The starting design was a 121-residue nanobody (VHH), modelled against a PepSY domain-containing protein from Hyphomicrobium. The target sequence may represent a single domain of that protein. All structures and outcomes described here were computed, and none rests on a binding measurement.

Target: MHRLHRRCTFAAALFAMLAGGFAHADDVGPETAKRLLSEGRIKPLSEILDAVRSQVAGEMLEVELELEKTGYVYELKLLRPDGKVQEIEADAASGKILKIEDDD

Starting nanobody: EVQLVESGGGLVQPGGSLRLSCAASGRTSSLWSVGWFRQAPGKGRELVASIVTFDDYTYYPDSVEGRFTISRDNAKRMVYLQMNSLRAEDTAVYYCAANEGWLSLRKVDYWGQGTQVTVSS

Backbone model:
Amino acid sequence: MHRLHRRCTFAAALFAMLAGGFAHADDVGPETAKRLLSEGRIKPLSEILDAVRSQVAGEMLEVELELEKTGYVYELKLLRPDGKVQEIEADAASGKILKIEDDD
Amino acid sequence: EVQLVESGGGLVQPGGSLRLSCAASGRTSSLWSVGWFRQAPGKGRELVASIVTFDDYTYYPDSVEGRFTISRDNAKRMVYLQMNSLRAEDTAVYYCAANEGWLSLRKVDYWGQGTQVTVSS
């Protein structure tokens, strides 16, 4: 159960992150990501960003790699030129964009 | 916990080059990103280069694009910033920075102590 972004109202109570305690909604760490990449199970971030930038202009603010029921997913936040933040989910294995929505 | 120690700052003429080094120690396998920030007198810290640890994706702001290059040597636990074509406006304290948990240098978990770079004629 932890680190759940499905409800903005819930996220306020859970997500403002604890300095000492590790919330494990994103327990895919850098060494695991590196291994998944070397095994061909996820695509590199550069490939995901290339695909995303063909659809959305913006500067990368955050990237998380998560394991969901459907597989590994990159969750990105981009800062658009107009100042709005956009959330994007991409299937890490295929590189396909799954969702684009405003981060309100 | 991670410790970051910068070195390589100094005085350099306009148009010159300088290479900064950052030695990382502690639990460095937990880091998603490492980079360099700088702070000129009277200004806030600004990002000048970042690299993502698992696939080496790099980012530079326009102010340094084409002049600065970030690189890593994982075996030595070192991060480098090669600065070319230096200008007076590059004068600043340069800080090594690193993050755990997720890929962002806008939210920094670890800072080095800083190394001064001065560009003057």

Residues are numbered sequentially along each chain, not by an antibody scheme. In CDR1, S29 lay against target E31, and W32 covered target G29, P30 and A33. In CDR2, F54 sat among target A33, K34, L37, L45 and Y74. Nearby, V52 met target L45, D55 hydrogen-bonded to that residue's backbone, and Y57 rested on the helical target residues S46 and L49. CDR3 reached a target strand, with W102 at E62 and R106 at L61. Each variant was built on, and compared with, the best design so far, called the template.

## Variant 1: L103D

L103D, in CDR3, was predicted to be strongly deleterious. The leucine had made no consistent contact with the target, yet with aspartate the nanobody could not be placed reliably. A carboxylate may be poorly tolerated near the target's hydrophobic L45 and V63 and acidic E62, although no contacts were available to confirm this.

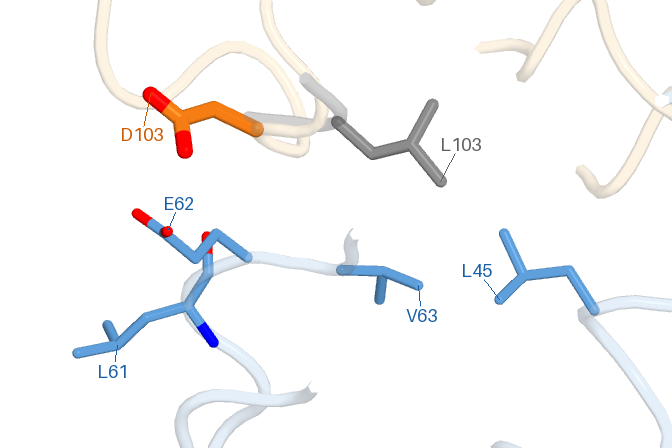
L103D beside target L45, L61, E62 and V63, with the old side chain gray, the new one orange and target residues blue. Dashes in these pictures mark polar contacts in a single prediction; the text follows the consensus of the predictions, so the two can differ.

## Variant 2: F54I

With F54I in CDR2, predicted binding was reduced. Isoleucine kept target A33 and K34 and picked up P30, but lost L37, L45 and Y74, suggesting that a short, branched side chain could not span the ring's site. Framework R72 also came near target K34, an unfavorable pairing of positive charges.

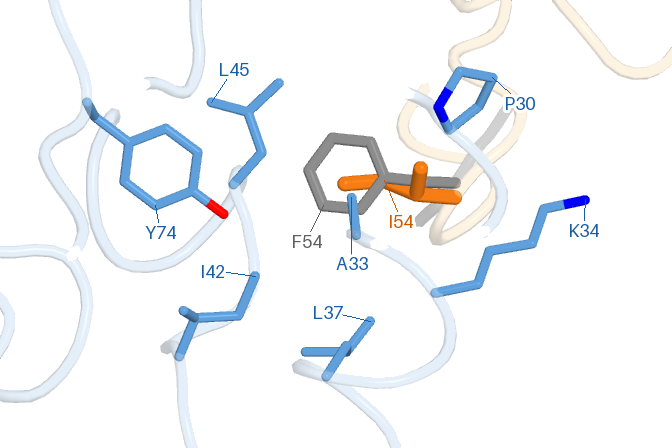
F54I with target P30, A33, K34, L37, I42, L45 and Y74.

## Variant 3: D55T and Y59G

The CDR2 pair D55T and Y59G ranked far lower than the template, and yielded no dependable model of the complex. D55 had bonded to the backbone of target L45, whereas Y59 had no lasting contact. Loss of that bond or a loosening of the loop by glycine could have been responsible.

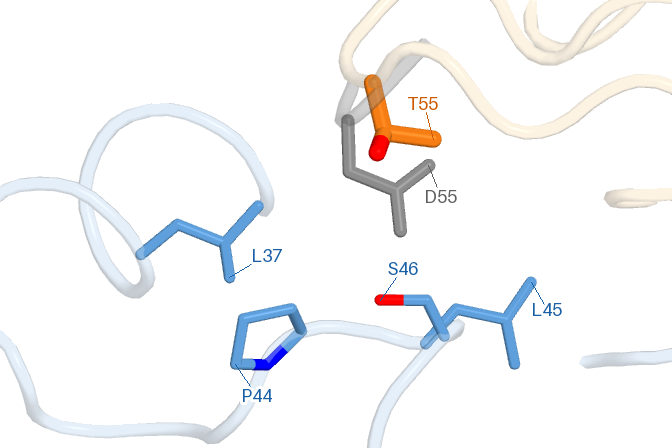
D55T with target L37, P44, L45 and S46.

## Variant 4: G101Y and S104T

The modelled interaction got stronger with G101Y and S104T in CDR3. Position 101 made no persistent contact before or after. S104 had only grazed target L61, but threonine hydrogen-bonded to its backbone and lay against M60 and V63, plausibly because it adds a methyl group while keeping a hydroxyl.

The nanobody also resettled. W32 gained target V28, Y57 gained L45 and W102 gained E64, while F54 left L45. Binder L103 now contacted target L45, V63 and E64, with a backbone-to-backbone hydrogen bond to V63. Neither substitution could be credited alone, and both were carried forward in the new template.

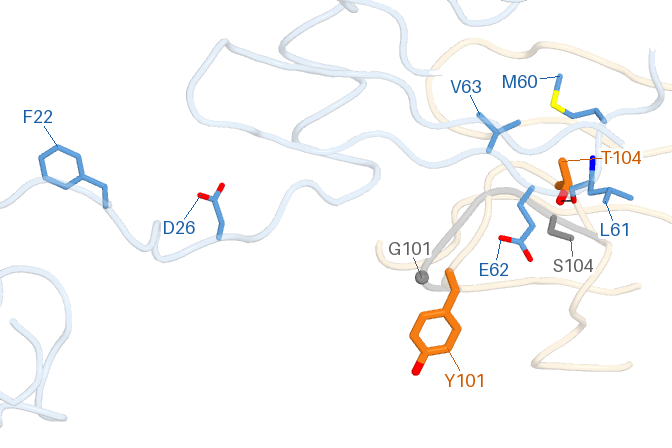
S104T and G101Y with target F22, D26, M60, L61, E62 and V63.

## Variant 5: V34M and L103F

Combining V34M in CDR1 with L103F greatly reduced predicted binding. Neither residue at position 34 engaged the target. F103 retained its contact and backbone bond with target V63 but lost L45 and E64. In the altered orientation, Y57 bonded to target R53 and W102 left E62. The ring may have fitted poorly, though an internal effect of methionine could not be excluded.

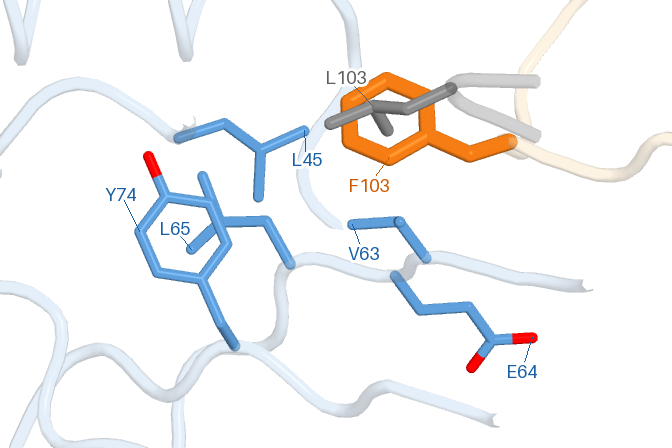
L103F with target L45, V63, E64, L65 and Y74.

## Variant 6: T53V and L103N

T53V in CDR2, together with L103N, was predicted to be highly deleterious. Position 53 merely exchanged a glancing contact with target P30 for one with K34. N103 gave up the leucine's packing and backbone bond, and only skimmed target L61 and E62. As the nanobody moved, Y59 reached target E59, W102 traded E62 for L65, and D55 left P44. A polar amide probably suited leucine's hydrophobic site badly, but its effect was not isolated.

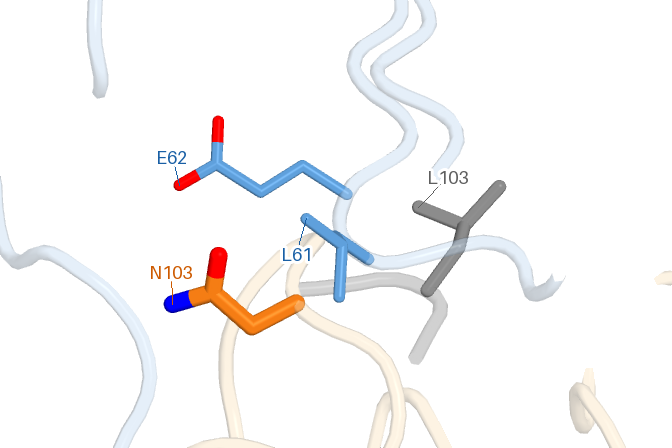
L103N with target L61 and E62, the old binder superimposed on the new pose.

## Variant 7: L31P

L31P, in CDR1, ranked lower. Both side chains only brushed target P30, but the complex rearranged: S30 and Y57 formed hydrogen bonds to target E31 and R53, respectively, while Y57 and L103 both lost L45. Proline restricts the backbone, and may have disturbed the nanobody's seating at a cost the new bonds did not repay.

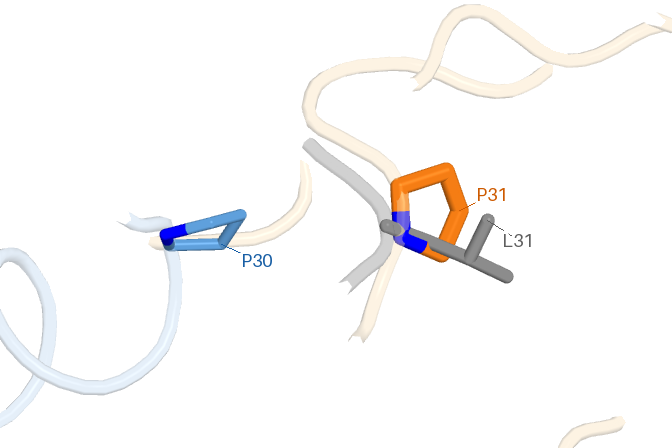
L31P with target P30.

## Variant 8: S29D

The CDR1 substitution S29D was predicted to be neutral. Aspartate rested against target E31 as serine had. The neighboring negative charges brought no evident penalty, perhaps because this edge of the interface was exposed to water. The template was retained.

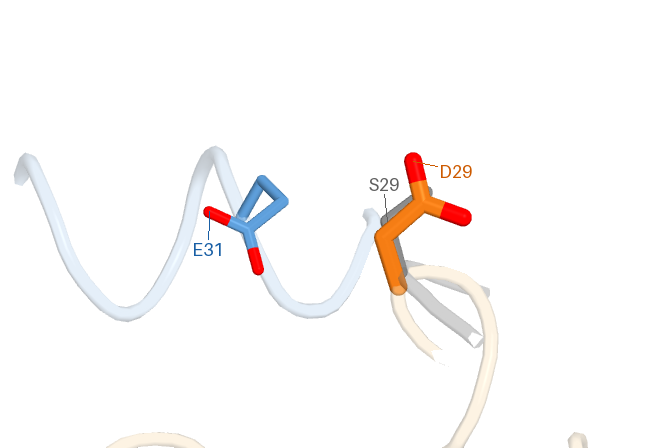
S29D with target E31.

## Variant 9: L31F

L31F weakened the modelled interaction. Phenylalanine, like leucine, made only marginal contact with target P30, so its extra bulk added no packing. The contacts did not explain the decline.

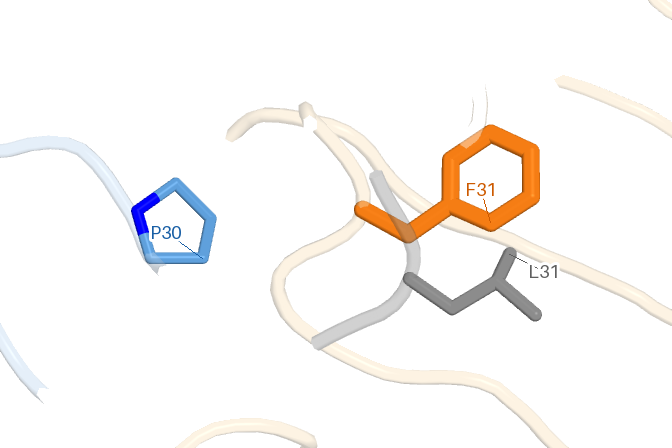
L31F with target P30.

## Variant 10: F54Y

Predicted binding fell with F54Y. Tyrosine stayed against target A33, K34 and Y74 and added a hydrogen bond to Y74, but lost L37. Accommodating the hydroxyl may have drawn the ring away from a more valuable hydrophobic contact.

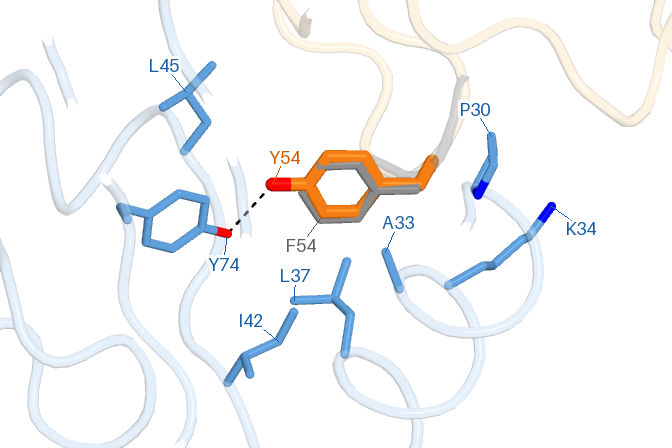
F54Y with target P30, A33, K34, L37, I42, L45 and Y74.

## Variant 11: F54L

F54L ranked far below the template. Leucine held target A33, K34 and L37 but fell short of Y74. Elsewhere, V52 gained target L45 and D55 bonded to the backbone of S46, while L103 lost L45. Taken with the isoleucine and tyrosine results, this suggested that the site favored a nonpolar ring able to reach both L37 and Y74.

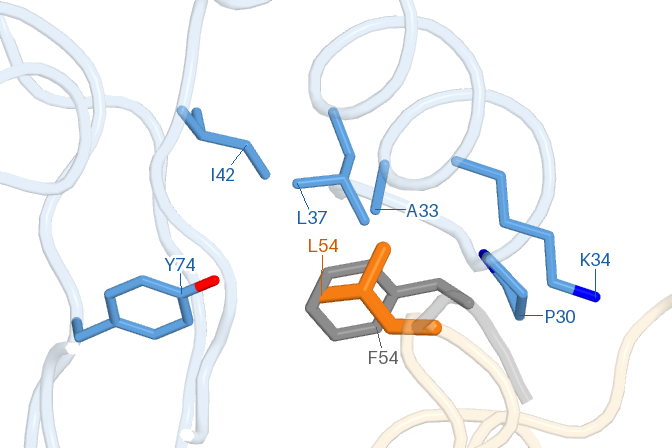
F54L with target P30, A33, K34, L37, I42 and Y74.

## Variant 12: Y57A and W102N

Y57A in CDR2 and W102N in CDR3 were jointly predicted to be deleterious. Alanine kept target L45 but lost S46 and L49. Asparagine replaced tryptophan's packing against target E62 and E64 with hydrogen bonds to E64 and the V63 backbone. These bonds apparently did not make up for the lost surface, although the cost could not be divided between the two positions.

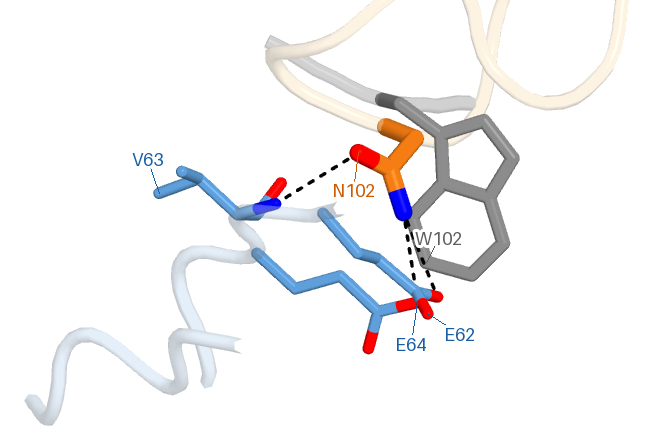
W102N with target E62, V63 and E64.

## Variant 13: N99S and R106L

The modelled interaction became weaker with N99S and R106L in CDR3. Position 99 remained uninvolved with the target, and L106 contacted target L61 as arginine had, so the contacts offered no explanation. Removing a positive charge near an acidic strand, or altering the loop's internal support, might have contributed.

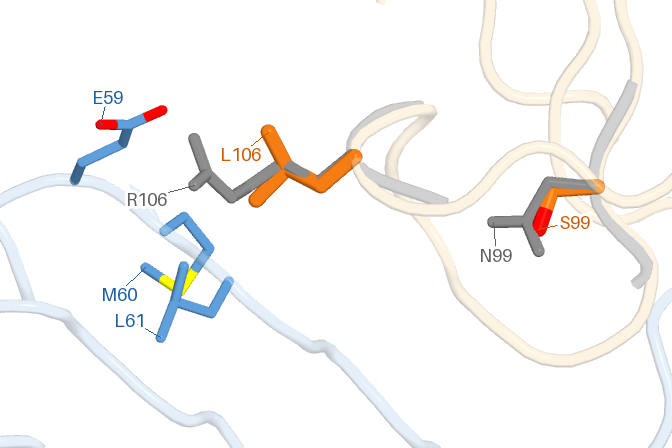
R106L and N99S with target E59, M60 and L61, the old binder superimposed on the new pose.

## Variant 14: L103F

On its own, L103F sharply reduced predicted binding. The backbone bond to target V63 survived, but the side chain left L45, V63 and E64 for M60. The nanobody was displaced, with W102 gaining target D27 and losing E62. This substitution was therefore harmful even without V34M, probably because the rigid ring could not occupy leucine's space.

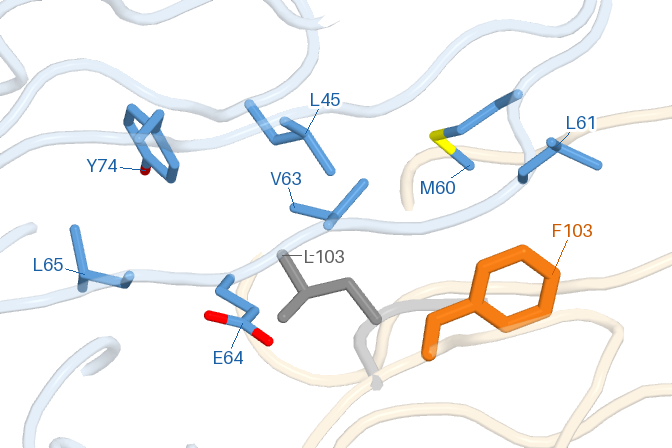
L103F with target L45, M60, L61, V63, E64, L65 and Y74.

## Variant 15: W102L

W102L was predicted to be beneficial. Leucine preserved tryptophan's contacts with target E62 and E64, and R106 now reached E62 as well. A smaller nonpolar side chain may have covered the glutamates' methylene groups while leaving room for arginine to approach. W102L joined G101Y and S104T in the template.

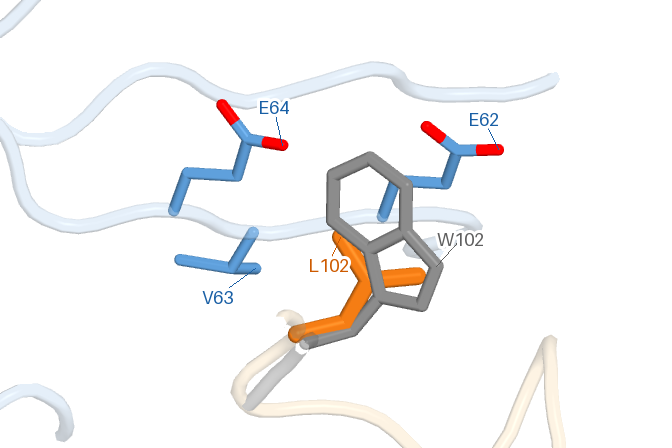
W102L with target E62, V63 and E64.

## Variant 16: F54W and Y57F

The CDR2 variant carrying F54W and Y57F ranked much lower. Both residues kept their partners, with W54 adding target I42 and F57 adding M60. In CDR3, however, L102 exchanged target E62 for V63 and Y74, and L103 lost L45 and E64. The larger indole may have crowded the neighboring loop, but the missing hydroxyl at position 57 could also have mattered.

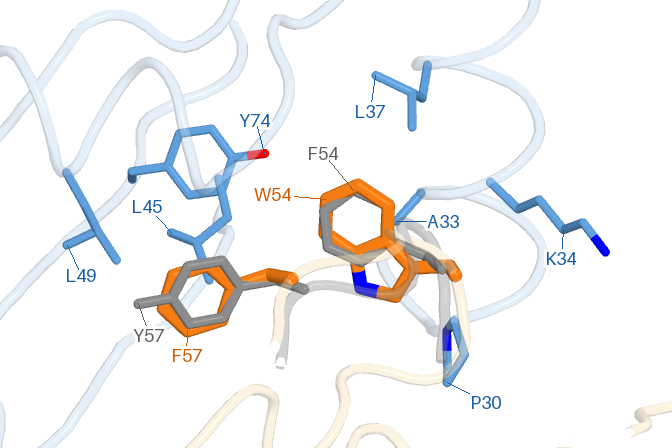
F54W and Y57F with target P30, A33, K34, L37, L45, L49 and Y74.

## Variant 17: D55G

D55G made the modelled interaction far weaker. The hydrogen bond to the backbone of target L45 disappeared, leaving glycine in faint contact with L37. F54 and L103 both lost target Y74, and T104 lost its packing with L61, losses that a new salt bridge from R106 to target E59 did not offset. Aspartate thus appeared to anchor CDR2 at the start of a target helix, where exposed backbone amides commonly favor a carboxylate.

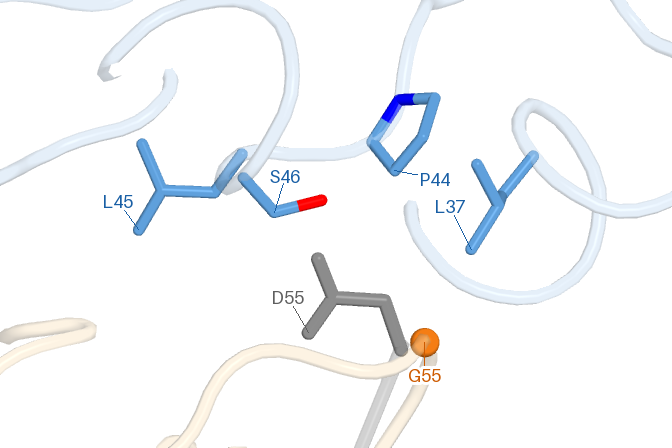
D55G with target L37, P44, L45 and S46.

## Variant 18: V52Y

Predicted binding was greatly reduced by V52Y in CDR2. Valine had been in light contact with target L45, whereas tyrosine pressed against both L45 and M60. Meanwhile Y57 and L103 lost L45, and F54 lost target L37. The ring seemed to gain its contacts by displacing better-placed neighbors.

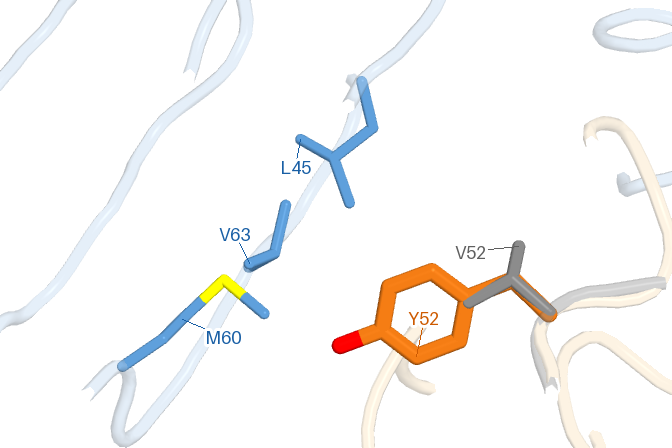
V52Y with target L45, M60 and V63, the old binder superimposed on the new pose.

## Variant 19: T104I

T104I was predicted to be severely deleterious. Isoleucine still met target M60, L61 and V63, but lost E62 and the hydrogen bond to the L61 backbone. Both side chains are β-branched, so the difference pointed to threonine's hydroxyl and smaller size. Serine had the hydroxyl yet engaged little in the starting design, suggesting that the methyl group might help to position it.

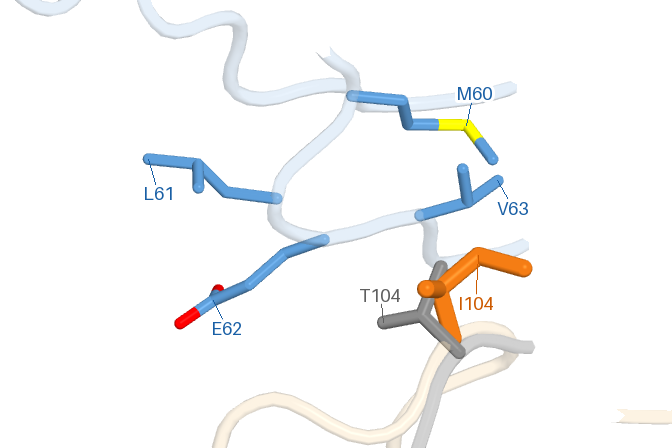
T104I with target M60, L61, E62 and V63.

## The final design and the target's preferences

The best design overall was variant 15, carrying G101Y, W102L and S104T. It ranked far higher than the starting nanobody, and its interface was predicted with confidence.

Final nanobody: EVQLVESGGGLVQPGGSLRLSCAASGRTSSLWSVGWFRQAPGKGRELVASIVTFDDYTYYPDSVEGRFTISRDNAKRMVYLQMNSLRAEDTAVYYCAANEYLLTLRKVDYWGQGTQVTVSS

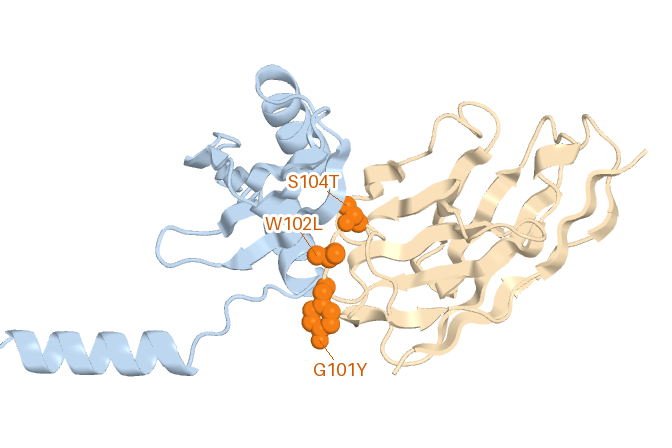
The whole final complex, with the target pale blue, the binder pale orange and side chains that differ from the start as orange spheres.

On the target's helical surface, the predictions favored phenylalanine at binder position 54, spanning target L37 and Y74, and aspartate at 55, bonded to the L45 backbone. Y57 covered target L45, S46 and L49, but was never changed alone. W32, never varied, lay over target V28, G29, P30, A33 and L65.

Along the target strand, the predictions favored compact CDR3 side chains: leucine at 102 against target E62 and E64, leucine at 103 against L45, V63, E64 and Y74, and threonine at 104. The last two also hydrogen-bonded to the strand's backbone. R106 flanked them at target L61 and E62, while the contribution of Y101 remained unresolved.

The predictions argued against aromatic bulk at binder positions 52 and 103, charged or polar residues at 103, and any tested replacement of F54, D55 or L31, as well as isoleucine in place of T104. Added contacts and hydrogen bonds repeatedly failed to help when existing packing was lost, particularly around target L45. The favored binder combined closely fitted hydrophobic side chains with hydrogen bonds to the target's backbone.